Client: Which surface of the target, a DUF3221 domain-containing protein from Bacillus, does my nanobody cover? Here are the sequences.

Target: MKDSYNQNKTTAPFSKKGILLCKEETSLLLINNKTPLKSDDSLNTHLLIDKYKDDLIIIDLTKVDSKELSQGQTIEIWFDELQESFPPKATVEKYKIIMDKNK

Starting nanobody: EVQLVESGGGVVQPGGSLRLSCVASRITSPIYLMAWYRQTPGNQRDWLATILYSGGAYYADSVKGRFTVSRDNAKNTVYLQMNSLRPEDTALYYCRDQLRNYWGQGTLVTVSS

Modelled complex:
Amino acid sequence: MKDSYNQNKTTAPFSKKGILLCKEETSLLLINNKTPLKSDDSLNTHLLIDKYKDDLIIIDLTKVDSKELSQGQTIEIWFDELQESFPPKATVEKYKIIMDKNK
Amino acid sequence: EVQLVESGGGVVQPGGSLRLSCVASRITSPIYLMAWYRQTPGNQRDWLATILYSGGAYYADSVKGRFTVSRDNAKNTVYLQMNSLRPEDTALYYCRDQLRNYWGQGTLVTVSS
């Protein structure tokens, strides 16, 4: 099962799907099938947290190449654990941009 | 540059209470999310509680019902009231500006008979 030379983080068993909110100091994922309003683009992080509370998680993108990520995308993220904090925090091990397949 | 200073740590017996304070200075804008953490030797810092500028407070399961966080925004001060203290609560306690990632230097709490 485990290879002796390359296996240290091959699986992140948990995932969450949501809408990416990019802010200067942090990135957030709006989960539970909530969709942000256009007016939410003007809210800074603490106002978003006050508004959405339990529907937000903080995501740490330092382990992934986040160049393809942008505000408002629907993404799925994979992580090893949801860190106990408020909002909860996930270190993203990989992600998938979920594209609207409707043509 | 923000400075955070914790105080109020000390030695108490099991079942006792302590109140910690975290005073922020040199701030240019409010600290919107202030958190309390604790650390034992050889371990990572554990999150205990977060308080929003609006007063909303959130707690780790391990301290819920025993610890209460509060804030006085006029004094730029956040408090952690710790009741029913147990030996496993012995740790160095830190406050943190959670969004800007500034930490205090910590205050030591020892729960020991």

Consultant: It covers a short helix and a loop. On the helix, the binder's Tyr32, Leu33 and Leu99 lie against target Thr45, His46 and Ile49, while its Leu52 and Ser54 meet Asp50. Binder Trp47, Tyr58 and Gln98 contact the loop around target Phe86. Numbering runs sequentially along each chain, without an antibody scheme. Every structure and binding effect here is computed, not measured. Each candidate is built on and compared with the parent, the best design so far.

Client: Would ordering p.Tyr32Asn give me a better binder?

Consultant: No, the prediction is a far worse one. The binder's Tyr32, in CDR1, rests on target His46, and with asparagine no reliable complex emerges. The small amide may be unable to replace the ring's contact.

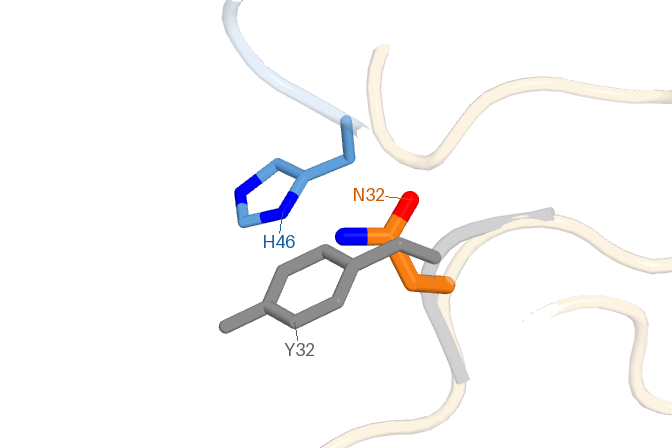
Overlay of p.Tyr32Asn near target His46, with the old side chain gray, the new one orange and target residues blue. Here and below, any dashes link polar atoms that lie close in one sampled model; the description keeps to bonds found in a majority of the models.

Client: Does p.Leu99Phe leave binding intact?

Consultant: No, it severely impairs predicted binding. Leu99 in the binder's CDR3 sits against target Thr45, and the phenylalanine version has no dependable placement. Both are hydrophobic, so the rigid ring's size or shape is the likelier problem.

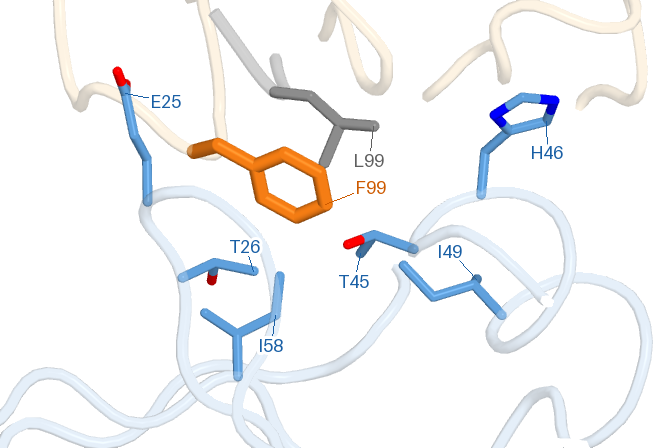
The p.Leu99Phe site with target Thr26, Thr45 and Ile58.

Client: Tell me plainly whether p.Leu52Asn, p.Tyr58Gly and p.Leu99Ile together help or harm.

Consultant: They harm predicted binding badly. The original side chains lie on target Asp50, Phe86 and Thr45, respectively, and this candidate finds no convincing fit. With all those contacts altered at once, I can't single out a cause.

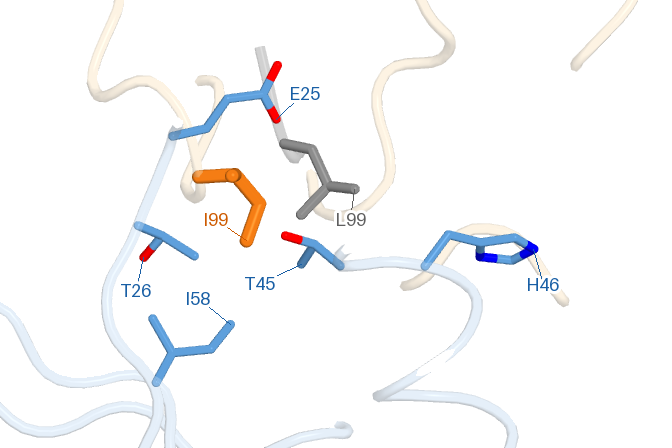
The p.Leu99Ile site with target Thr26, Thr45 and Ile58.

Client: Would p.Tyr32Arg be a better one to order?

Consultant: No, it's expected to be much worse. Replacing the ring on target His46 with a long, charged side chain leaves the binder's position uncertain, so there are no new contacts to explain the loss.

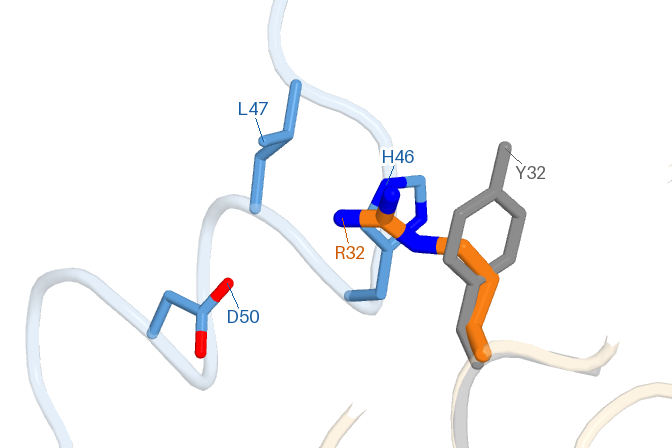
Overlay of p.Tyr32Arg near target His46, Leu47 and Asp50.

Client: Does binding survive p.Gln98Leu?

Consultant: Yes, and it's predicted to improve. The binder's Gln98 hydrogen-bonds to the backbone of target Phe86. Leucine instead nestles against target Ile58 and uses its own backbone to bond with Lys89, which suggests this CDR3 spot suits a hydrophobic side chain. Binder Tyr32 also gains target Glu25 and Asn44, Leu33 reaches target Pro87, and Asp61 no longer crowds the like charge of target Glu84. This becomes the parent.

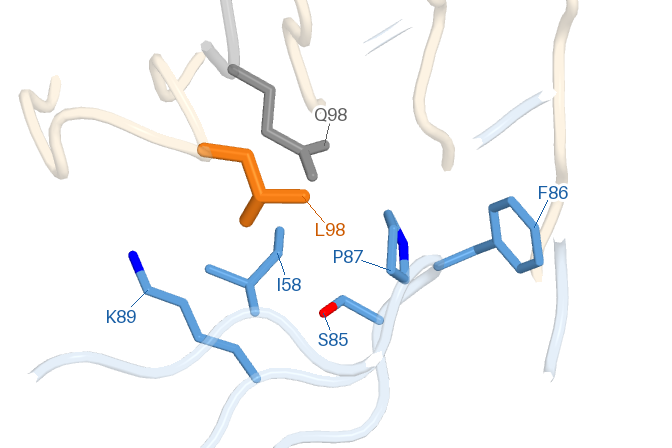
The p.Gln98Leu site with target Ile58, Phe86 and Lys89.

Client: Does p.Tyr32Trp help or harm?

Consultant: It does great harm in the prediction. Tyrosine lies against target Glu25, Asn44 and His46, whereas tryptophan only grazes Phe14, elsewhere on the target. Binder Leu52 and Leu99 also lose target Ile49 and Glu25, respectively. The larger ring apparently doesn't fit the same seat.

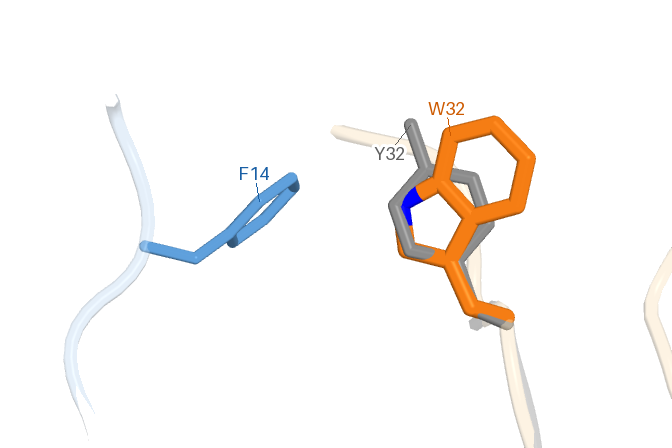
Overlay of p.Tyr32Trp with target Phe14.

Client: Would ordering p.Leu52Met get me a better binder?

Consultant: No, a worse one, as modelled. Leu52 in the binder's CDR2 touches target Ile49 and Asp50. Methionine keeps Asp50 but trades Ile49 for His46, and binder Tyr32 loses target Asn44. Branched leucine may sit more snugly on the helix.

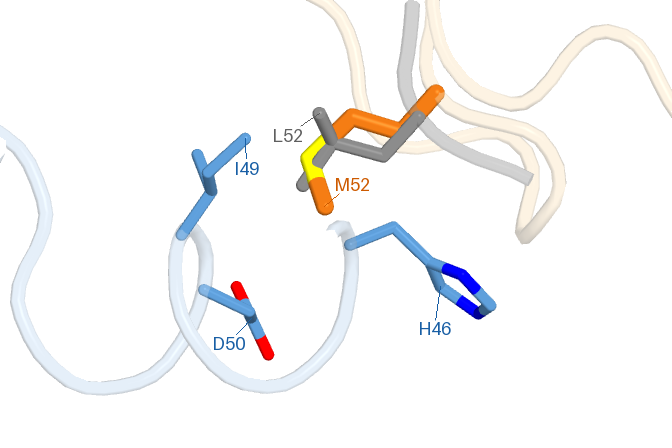
The p.Leu52Met site with target His46, Ile49 and Asp50.

Client: Does p.Tyr32Lys leave binding intact?

Consultant: Yes, predicted binding is essentially untouched. Lysine gives up tyrosine's contacts with target Asn44 and His46, but stays against Glu25 and forms a salt bridge with it, which plausibly offsets the loss. The parent keeps tyrosine.

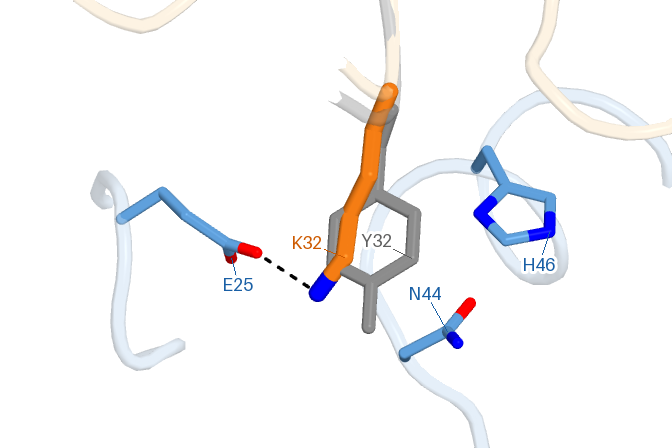
The p.Tyr32Lys site with target Glu25, Asn44 and His46.

Client: Is combining p.Tyr32Leu, p.Tyr58Gly and p.Leu98Lys helpful or harmful?

Consultant: Very harmful, by the prediction. The binder docks differently, with its Leu32 away from the helix and near target Phe14 and Leu82. Glycine loses tyrosine's contacts with target Asp50 and Phe86, while position 98 leaves target Ile58 for Asp54 and the target's Asn32. Any of these substitutions could be responsible.

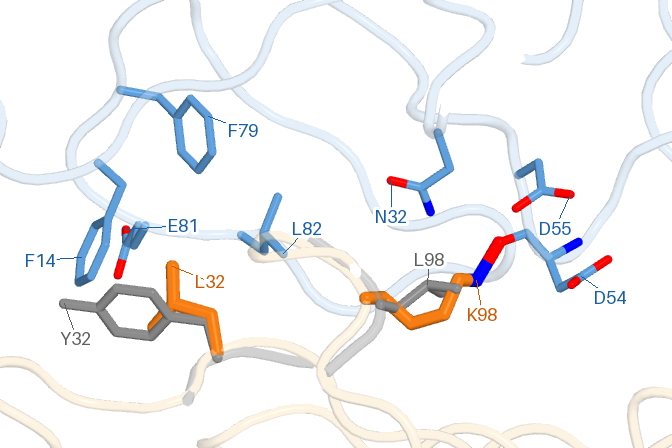
Overlay of p.Leu98Lys and p.Tyr32Leu with target Phe14, Asn32, Asp54 and Leu82.

Client: Would I do better ordering p.Tyr32Leu, p.Leu33Gln and p.Tyr53Trp together?

Consultant: No, expect a far worse binder. All three original residues touch target His46, and Leu33 also covers Ile49 and Pro87. No trustworthy arrangement appears for the candidate. Remodelling so much around His46 may be the trouble, though the effects can't be separated.

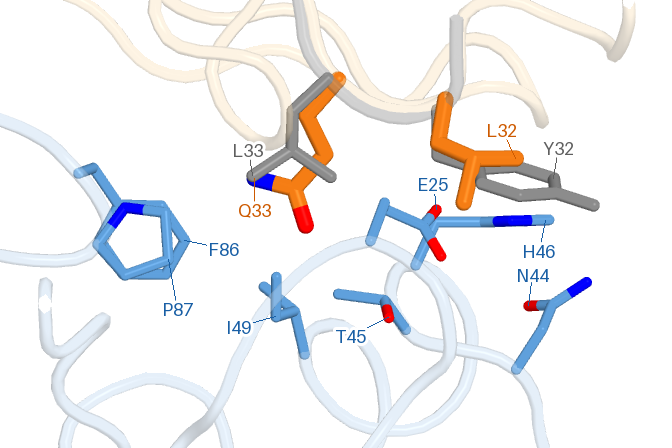
Overlay of p.Leu33Gln and p.Tyr32Leu near target His46, Ile49 and Pro87.

Client: Does p.Ser54Asn preserve binding?

Consultant: Yes, and predicted binding improves. Asparagine keeps serine's hydrogen bond to target Asp50 and also leans on His46, so the longer polar side chain seems to serve both helix residues. Binder Tyr32 gains a hydrogen bond to target Asn44, although Leu52 slips off target Ile49. This is the new parent, carrying Leu98 and Asn54.

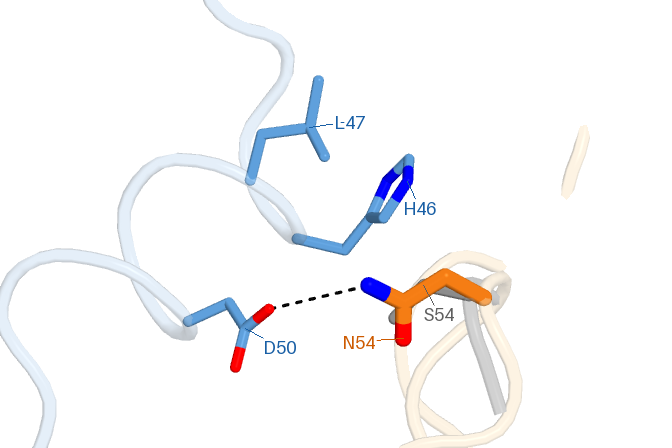
The p.Ser54Asn site with target His46, Leu47 and Asp50.

Client: Plainly, do p.Tyr32Leu, p.Thr50Met and p.Arg100Glu together help or harm?

Consultant: They're predicted to harm it greatly, and no credible complex forms. Leucine can't make tyrosine's hydrogen bond to target Asn44, methionine lacks the hydroxyl of Thr50, which bonds to the target's Phe86 backbone, and Glu100 would bring negative charge toward target Glu25. Each is a possible cause.

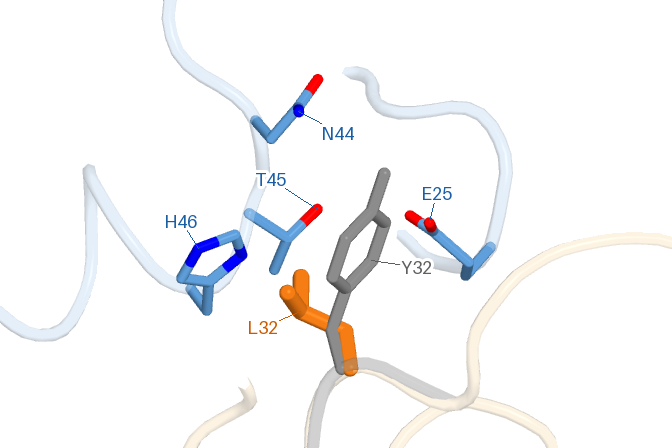
Overlay of p.Tyr32Leu near target Glu25, Asn44 and His46.

Client: Would ordering p.Ser29Asp, p.Tyr32Ser and p.Leu52Gln together improve on the parent?

Consultant: No, the computed result is far worse. Position 29 makes no lasting contact either way. Ser32 and Gln52 both hydrogen-bond to target His46, but their predecessors' packing on the target is gone. Binder Leu33 also loses target Ile49 and Pro87, and Asn54 loses His46. The new bonds seem poor compensation.

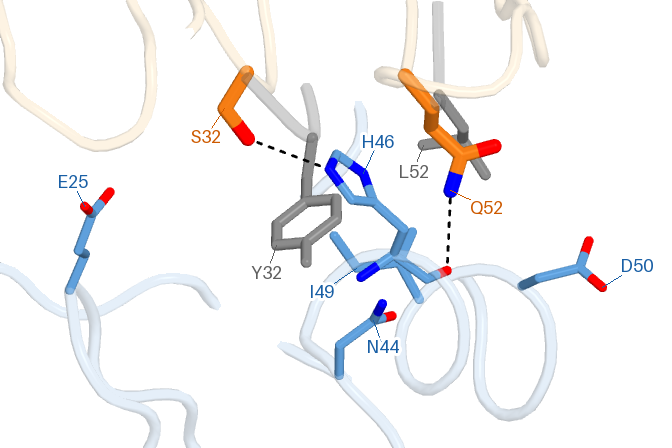
The p.Tyr32Ser and p.Leu52Gln sites with target His46, Ile49 and Asp50.

Client: Is binding intact with p.Tyr32Lys, p.Ala57Thr and p.Leu98Gln?

Consultant: No, it's heavily impaired in the prediction. The binder shifts, so its Lys32 pairs with target Glu81, away from the helix, and its Gln98 bonds to target Lys16 and Asp54 instead of lying on Ile58. Position 57 has no stable contact before or after. Undoing Leu98 is a reasonable suspect given its earlier benefit, but it isn't isolated here.

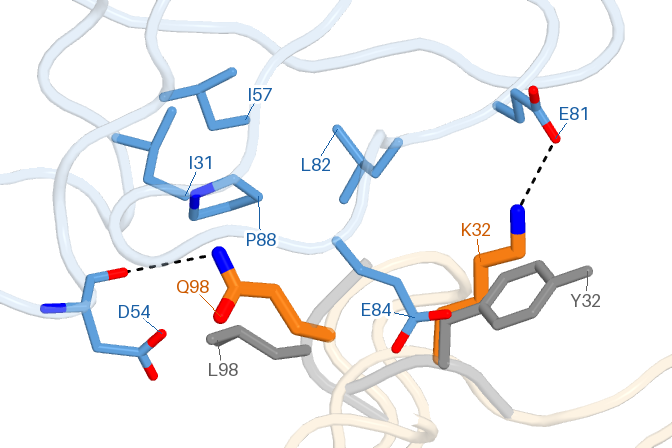
Overlay of p.Leu98Gln and p.Tyr32Lys with target Asp54, Glu81 and Glu84.

Client: Does p.Pro30Arg help binding or harm it?

Consultant: It harms it sharply, as modelled. The binder's Pro30 has no consistent target contact, yet the arginine version can't be placed with confidence. The contacts don't explain this, though proline may help shape CDR1.

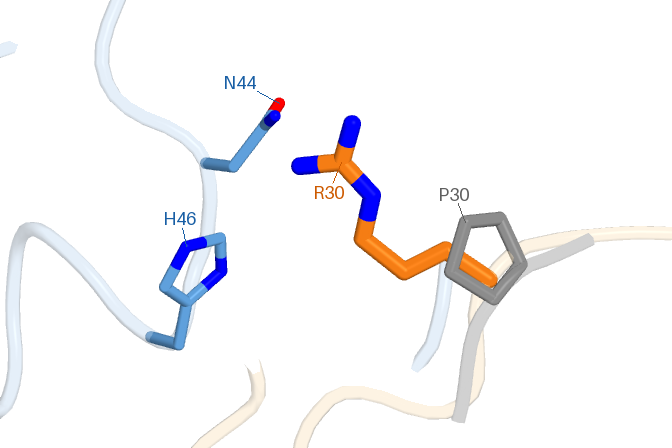
Overlay of p.Pro30Arg near target Asn44 and His46.

Client: Would ordering p.Pro30Arg, p.Tyr32Glu and p.Asn101Asp together give me a better binder?

Consultant: Yes, a better one is predicted. Glu32 gives up tyrosine's contacts with target Asn44, but packs against Thr45 and His46 and hydrogen-bonds to both the side chain and backbone of His46. Asp101 turns a glancing contact with target Lys89 into a salt bridge. These gains seem to outweigh placing the new acids near target Glu25 and Asp60, respectively. Arg30 only brushes target Asn44 and His46, and why it's tolerated here is unclear. All three pass into the parent, with the credit undivided.

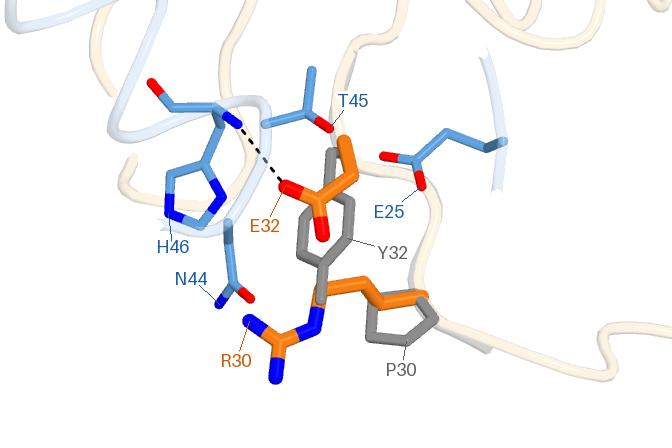
The p.Tyr32Glu and p.Pro30Arg sites with target Glu25, Asn44, Thr45 and His46.

Client: Does the reversion p.Glu32Tyr leave binding intact?

Consultant: No, it weakens predicted binding. Tyrosine lies against target Glu25, Asn44 and His46 again, but the hydrogen bonds to His46 disappear. This isolates position 32: alongside Arg30 and Asp101, glutamate is preferred, probably because of how it grips His46.

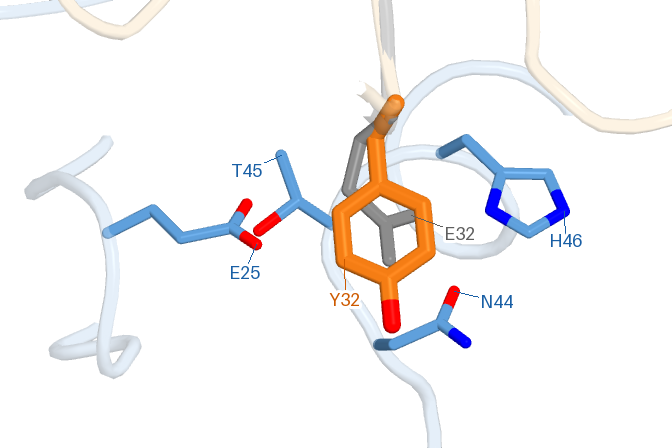
The p.Glu32Tyr site with target Glu25, Asn44, Thr45 and His46.

Client: Tell me whether p.Leu52Tyr helps or harms.

Consultant: It's predicted to harm a great deal. Leucine rests on target Asp50, but tyrosine ends up against Glu84 and bonded to the Ser85 backbone, with the binder reoriented. As with methionine, leucine's compact shape seems hard to replace beside the helix.

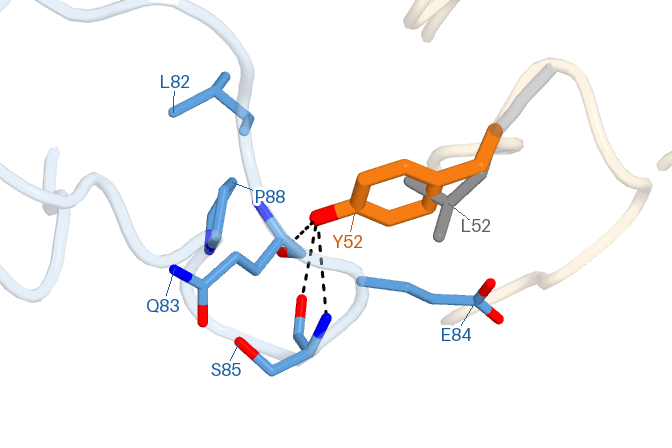
Overlay of p.Leu52Tyr with target Gln83, Glu84 and Ser85.

Client: Would p.Tyr58Gln, p.Arg96Gln and p.Leu98Met together be a better order?

Consultant: No, the expected binder is far worse, and it sits differently. Gln58 keeps target Phe86 but loses the hydrogen bond to Asp50. Position 96 swaps its bond to target Gln83 for one to the target's Asn32, and Met98 leaves target Ile58, Ser85 and Lys89 for Lys16 and Pro88. The blame can't be assigned to one substitution.

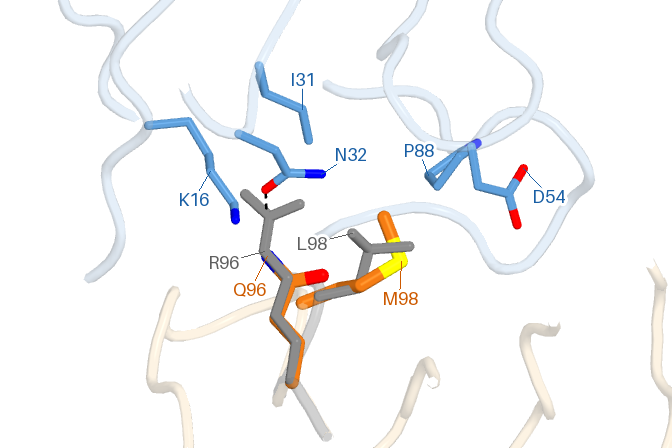
Overlay of p.Leu98Met and p.Arg96Gln with target Lys16, Asn32 and Pro88.

Client: Which design comes out best overall?

Consultant: The one carrying p.Pro30Arg, p.Tyr32Glu, p.Ser54Asn, p.Gln98Leu and p.Asn101Asp. It's predicted to bind far better than the start, with a confidently modelled interface.

Final nanobody: EVQLVESGGGVVQPGGSLRLSCVASRITSRIELMAWYRQTPGNQRDWLATILYNGGAYYADSVKGRFTVSRDNAKNTVYLQMNSLRPEDTALYYCRDLLRDYWGQGTLVTVSS

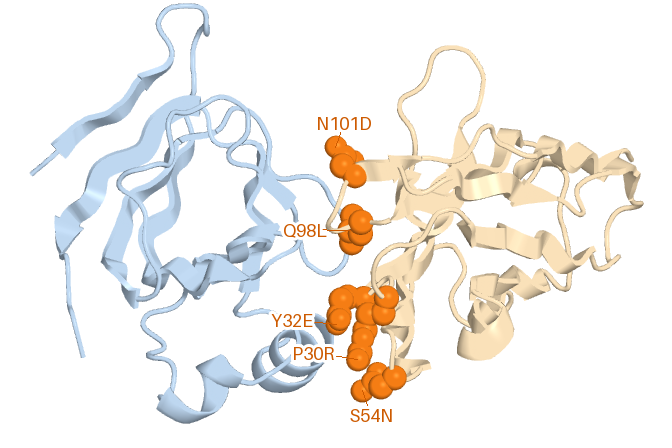
The whole final complex, with the target pale blue, the binder pale orange and side chains that differ from the start as orange spheres.

Client: So what does this target want from a binder?

Consultant: Around the target helix at His46 and Asp50, the predictions favor close packing combined with hydrogen bonds: glutamate at binder position 32 in the final setting, asparagine at 54 and leucine at 52. Near target Ile58, they favor leucines at 98 and 99.

Binder Leu33 and Tyr53 also cover the helix, Trp47, Thr50 and Tyr58 hold target Phe86, Arg96 bonds to target Gln83, and Asp101 pairs with target Lys89. None of those is varied alone, so their individual worth is uncertain.

The predictions argue against larger rings at binder positions 32, 52 and 99, asparagine or arginine at 32, methionine at 52, and arginine at 30 on its own. They also disfavor combinations that trade away packing on the helix or remove Leu98.